Designing a minibinder against ribosomal protein bL21

Our target is bL21, a protein of the large ribosomal subunit, from Katanobacteria. The sequence we use may cover just one domain: MGYAIVKIGGSQIKVEEGQTIKVPRVKSPSFDVLAYNDGAKLTVGEPLLTNVTVKASITAETAEKTRVARFRAKSRYRKVKGHKQPYSQIRIDKILVKASRKHGA

The site is made mostly of strands, with some adjoining loops. We approach it with this 85-residue minibinder: GLEAAYPERLAYSGRISDLPRQSYQEEENLLIQLPDLQIGSRRFNLLAERKDGRWRFALLGQRDYRVEEASIEGDFLRVRIVRKQ

Computed backbone of the complex, before any changes:
């Protein structure tokens, strides 16, 4: 079973086919592939592996509260107000590896 | 060395348990990802893989530097990186 280490929306995570991840909202599931392991060998990009593609689907959009401390001198009756952070729930559909016939592959 | 912003060598020593990290167990491998490791004034994404009783190290998403020498002994990480070319 293979995996990739990817960067998406500022997150750097390990993903496998069939996995669901949650990241800050993105318009499309676009990944920079940092490393790939086919189950036997770990290959690391310099800086990226362009022959490895992660296909994924956005399966939900959610909101999650973020706490913000607000002890300003001006007002005592300000409450901690939830700050909604939009997220995308993403399913990893496929990790595709294409052979590169260029030097240094 | 070309520019002062791109030193030829950088080094780090410290405890892994003091660092933000992500650990993954993958059957025969142990992976530790240090996605925001400060080495000198710069930040790096270091991957450490333990396979067959040995550690291997790589910088992820890095064009300019490579690992020259590194080790993990217990909780203690030592890394030296060197500018490529």
């Amino acid at each position: 079973m293979g995996y990739a280490i990817v960067k998406i929306g500022g997150s750097q995570i390990k993903v496998e086919e069939g996995q669901t991840i949650k990241v800050p909202r993105v318009k499309s599931p676009s990944f920079d592939v940092l490393a790939y392991n086919d189950g036997a060998k770990l290959t690391v990009g310099e800086p990226l592996l362009t022959n490895v593609t992660v296909k994924a689907s956005i399966t939900a959009e959610t909101a999650e509260k973020t706490r913000v401390a607000r002890f300003r001198a001006k007002s005592r009756y300000r409450k901690v107000k939830g700050h909604k952070q939009p997220y995308s729930q993403i399913r990893i559909d496929k990790i595709l590896v294409k052979a590169s016939r260029k030097h240094g592959a | 060395g070309l520019e002062a912003a791109y030193p030829e060598r950088l080094a780090y020593s410290g405890r892994i348990s003091d660092l933000p990290r992500q650990s993954y167990q993958e059957e025969e491998n142990l992976l530790i990802q240090l996605p925001d490791l400060q080495i000198g004034s710069r930040r790096f994404n270091l991957l450490a893989e333990r396979k067959d009783g040995r550690w291997r190290f790589a910088l992820l998403g890095q064009r300019d530097y490579r690992v020259e020498e590194a080790s993990i002994e217990g909780d203690f990480l030592r890394v030296r990186i060197v500018r490529k070319q």

All the structures and outcomes here come from computation, and none has been measured.

The target offers hydrophobic side chains at I5, L34, L42 and V44, along with Y3, Q12 and the charged K14, E16 and E46. At the start, the binder's strands lay L31, L47, A58 and L60 against this surface, while its loops form salt bridges from E26 to target K14 and from K84 to target E46. Substitutions are always in the binder, and each variant is built on and compared with the working design, the best one so far.

Introduced into the binder, Q22N+Q33K+L60M lowers the predicted affinity. Both glutamines only graze the target near Q12, whereas L60, on the fourth strand, nestles against target I5, L34 and V44. A flexible methionine may fill that spot less well, but the variant has no reliable modelled position, and we cannot separate the substitutions.

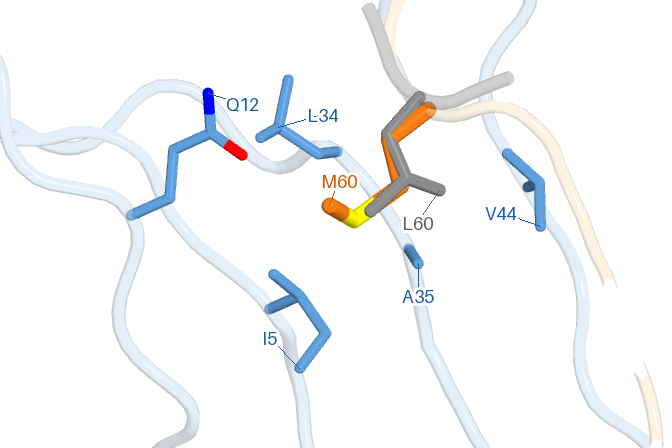
L60M beside target I5, Q12, L34, A35 and V44, with the old side chain in gray, the new one in orange and target residues in blue. The close-ups each come from a single predicted structure, whose polar contacts are dashed; a bond that most other predictions lack is treated as absent in the text.

With S23P+E26D+K84H, all in loops, the modelled complex seems more tightly bound. The shorter D26 keeps the salt bridge to target K14 and, in this model, avoids the like charge of target E16. Position 23 makes no lasting contact before or after, and H84 gives up the bridge to target E46. Elsewhere, binder E49 gains a hydrogen bond to target Y3 and binder R63 meets target E46, while binder Y24 and G61 lose hydrogen bonds to the target backbone. Relieved repulsion may help, though the credit belongs to the set. This becomes the working design.

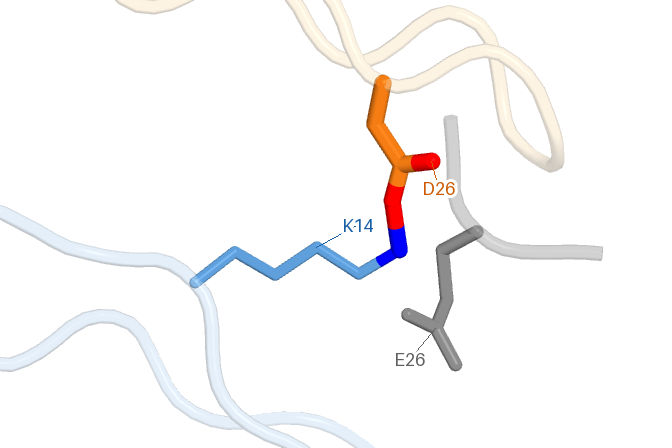
E26D beside target K14.

For D26L, the predicted verdict is a badly impaired binder. The leucine cannot pair with target K14 and lies against target I5 instead. Binder E27 takes over the salt bridge, but L60 loses its hold on target I5, L34 and V44. The aspartate may therefore help keep the whole interface in register.

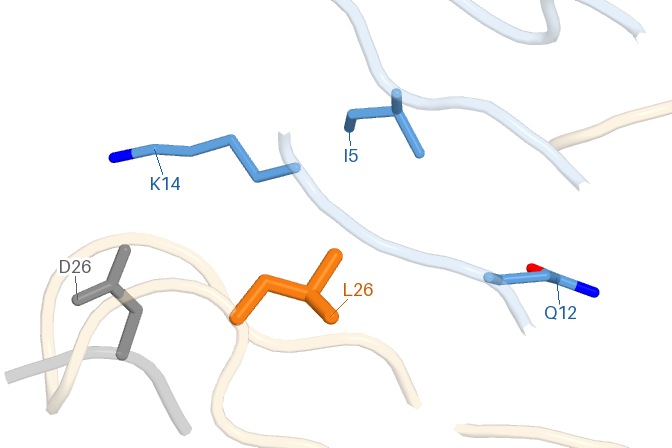
D26L with target I5, Q12 and K14.

Q62N gives an affinity that is predicted to be compromised. This loop glutamine brushes target G45, E46 and P47, and the shorter asparagine reaches only the last two. So small a change in contacts does not really explain the loss.

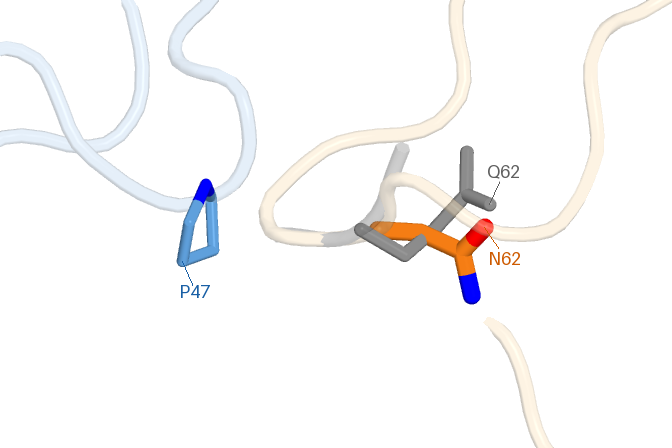
Q62N beside target P47.

With S13Q+N29E+Q62N, the complex is predicted to be much more loosely bound, and it has no dependable arrangement. Neither S13 nor N29, on the first and second strands, holds a steady contact beforehand. Since Q62N alone costs less, they probably add to the damage.

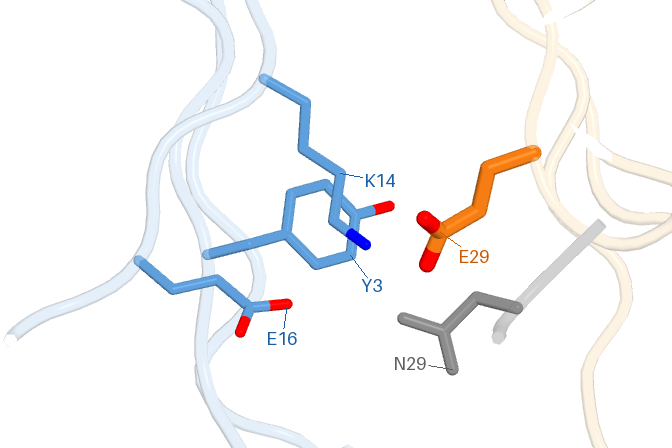
N29E with target Y3, K14 and E16.

The computed verdict on P35H is a severely impaired binder. The loop proline just skims target Q12. Histidine presses against it, and binder A58 meets target V44, but binder L60 loses V44 and R63 loses target E46. Perhaps proline's rigidity holds the loop in a shape that suits the rest of the interface.

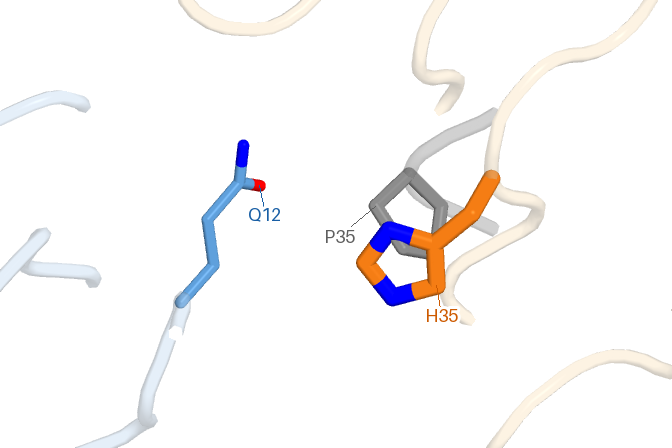
P35H beside target Q12.

Introducing D26Y+Q33Y+E49S sharply reduces the expected affinity. Three polar links are at stake: D26 to target K14, Q33 to target Q12, and E49 to target Y3 and N37. Tyrosine lacks aspartate's charge and serine lacks glutamate's reach, but without a trustworthy model of the complex we cannot say which matters most.

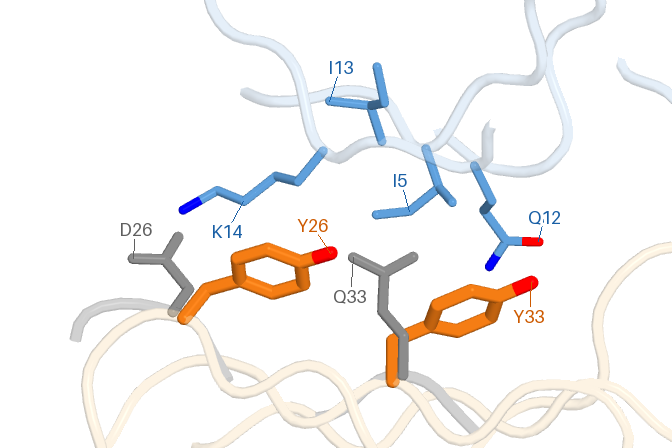
Q33Y and D26Y with target I5, Q12, I13 and K14.

With E49D, the modelled complex seems about as tightly bound as before. The shorter acid, on the third strand, keeps both hydrogen bonds to target Y3 and N37 and also rests against Y3. Either length apparently serves, and the working design keeps its glutamate.

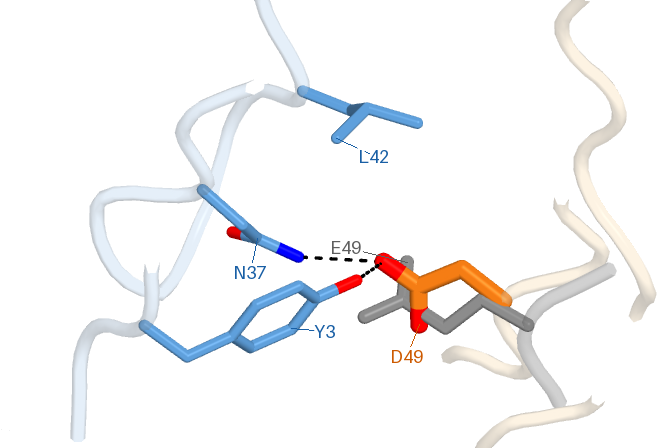
E49D with target Y3, N37 and L42.

For L31Q+N45L+H84K, the prediction is an impaired binder. L31, on the second strand, sits against target Y3 and K14, whereas glutamine makes only glancing contacts. L45 trades a hydrogen bond to target Q12 for packing, and K84 restores the bridge to target E46. Binder N29 picks up target K14, but Q33 loses target Q12 and L60 loses target V44. Putting a polar group in place of L31 is one plausible cost.

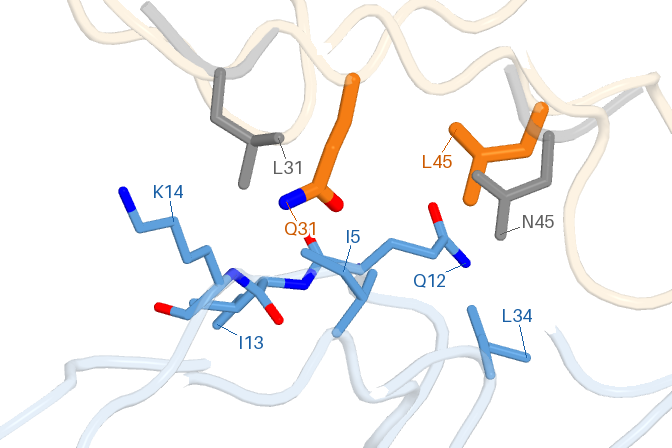
L31Q and N45L with target I5, Q12, I13, K14 and L34.

D26Y+E28R+H84N gives a computed affinity that is heavily compromised, with no clear placement on the target. Of these loop residues, only D26 has a firm contact to lose. Removing that acid and adding an arginine plausibly makes the loop less welcoming to target K14.

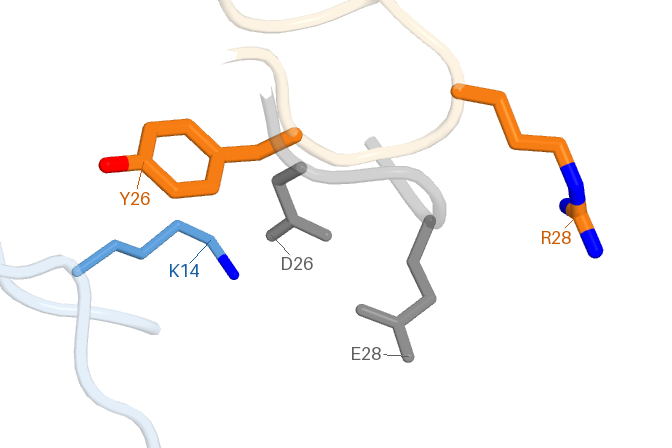
D26Y and E28R near target K14.

With E28D+R56Y+Q62L, the complex is again predicted to be far looser, and its geometry is uncertain. Beforehand, E28 has no steady partner, R56 on the fourth strand grazes target A40, and Q62 lightly meets the target loop around P47. These slight contacts leave the drop unexplained.

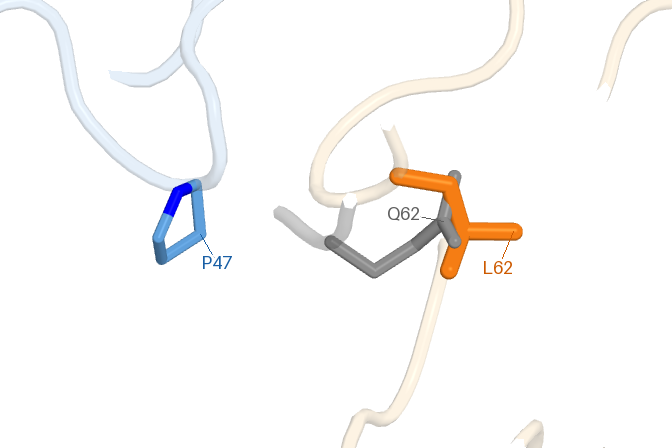
Q62L beside target P47.

The predicted verdict on L31F is a greatly impaired binder. Phenylalanine is hydrophobic, like the leucine that lies against target Y3 and K14, yet no reliable complex emerges. The ring may be too bulky or too rigid for this space.

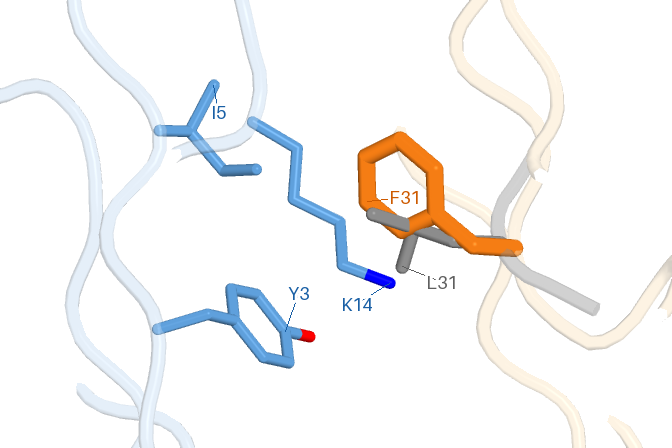
L31F with target Y3, I5 and K14.

Introduced together, L31M+A58K+G61N cuts the predicted affinity steeply and leaves no convincing binding position. Besides replacing L31, it puts a long, charged side chain where A58 approaches target L42 and V44, and enlarges a loop glycine near target L34 and P47. Crowding is plausible at any of these places.

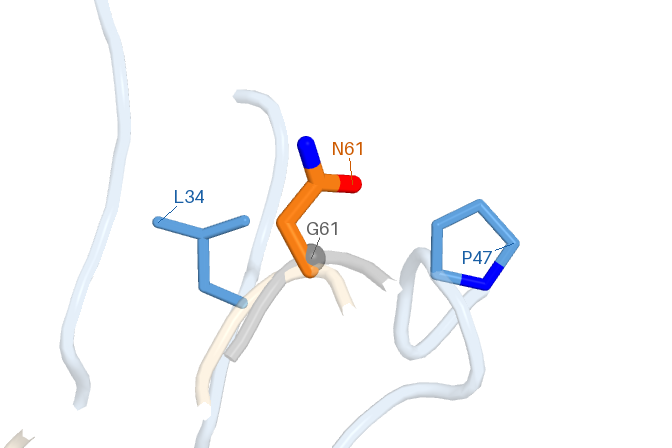
G61N with target L34 and P47.

With N29V, the modelled complex seems more tightly bound. The asparagine has no lasting contact, whereas valine, hydrophobic and well suited to a strand, settles against target Y3 and K14, taking over from binder L31. Binder Y24 now lies against target I13 and I21 and pairs backbone to backbone with K14, although binder Q33 loses its bond to target Q12. The gain probably reflects both the valine and this reseating. We carry it forward as the working design.

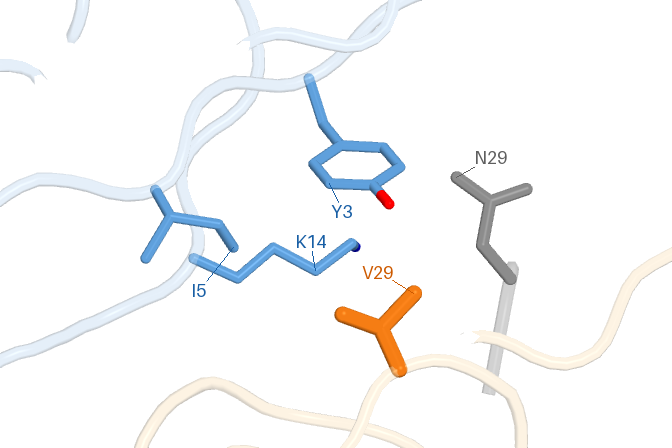
N29V with target Y3, I5 and K14.

For P23M+Y24F+Q62M, the computed verdict is an impaired binder. Position 23 loses a faint contact with target I13, and position 62 keeps its light ones. Y24 engages target I13, I21, K14 and the backbone of K22, but F24 holds none of them, even as binder Q25 picks up K14. The missing hydroxyl or the missing proline could be what unseats this loop.

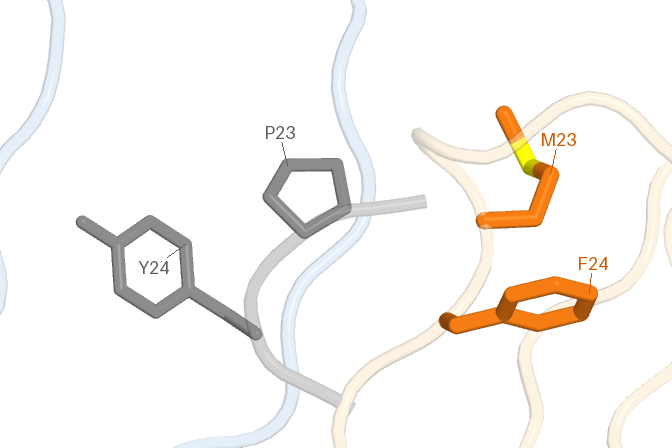
Y24F and P23M, with no target residue close enough to be drawn.

A5L+E28D+H84K gives an affinity that is predicted to improve. Loop positions 5 and 28 have no steady target contact before or after. H84 has none by now either, and lysine recovers the salt bridge to target E46. That is the likeliest source of the gain, though it is not isolated, and the same substitution appears in the weaker L31Q+N45L+H84K. This becomes the working design.

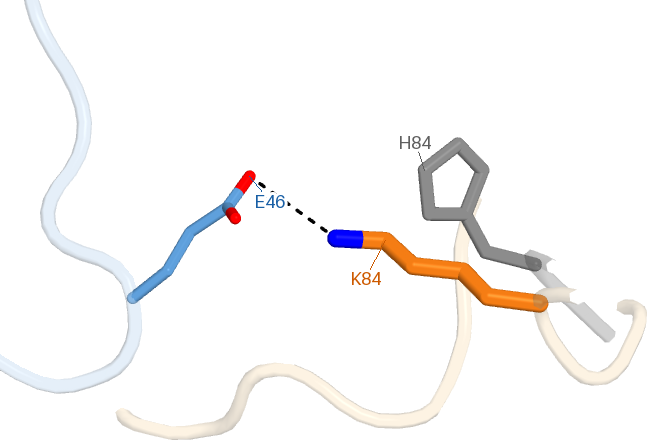
H84K beside target E46.

That variant is the best overall. It differs from the start by A5L+S23P+E26D+E28D+N29V, with K84 restored, and is predicted to bind far better, through a confidently modelled interface: GLEALYPERLAYSGRISDLPRQPYQDEDVLLIQLPDLQIGSRRFNLLAERKDGRWRFALLGQRDYRVEEASIEGDFLRVRIVRKQ

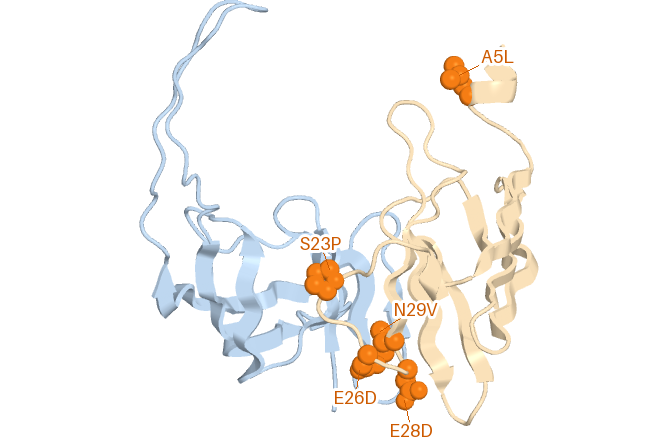
The whole final complex, with the target in pale blue, the binder in pale orange and side chains that differ from the start as orange spheres.

So what does this target want? The predictions favor aliphatic side chains along the binder's strands: V29 against target Y3 and K14, L31 against target I5 and I13, L47 against target I5 and L42, a small A58 against target V44, and L60 against target L34. They favor Y24 beside target I13 and I21, and an acid of either length at 49 for target Y3 and N37. In the loops, they favor K84 for target E46 and D26 for target K14, even though D26 ends up near the like charge of target E16.

The predictions argue against removing the acid at 26, putting an aromatic ring at 31, exchanging P35 for histidine or shortening Q62. Even a residue that scarcely meets the target can matter, and a new contact may not be worth the ones it displaces.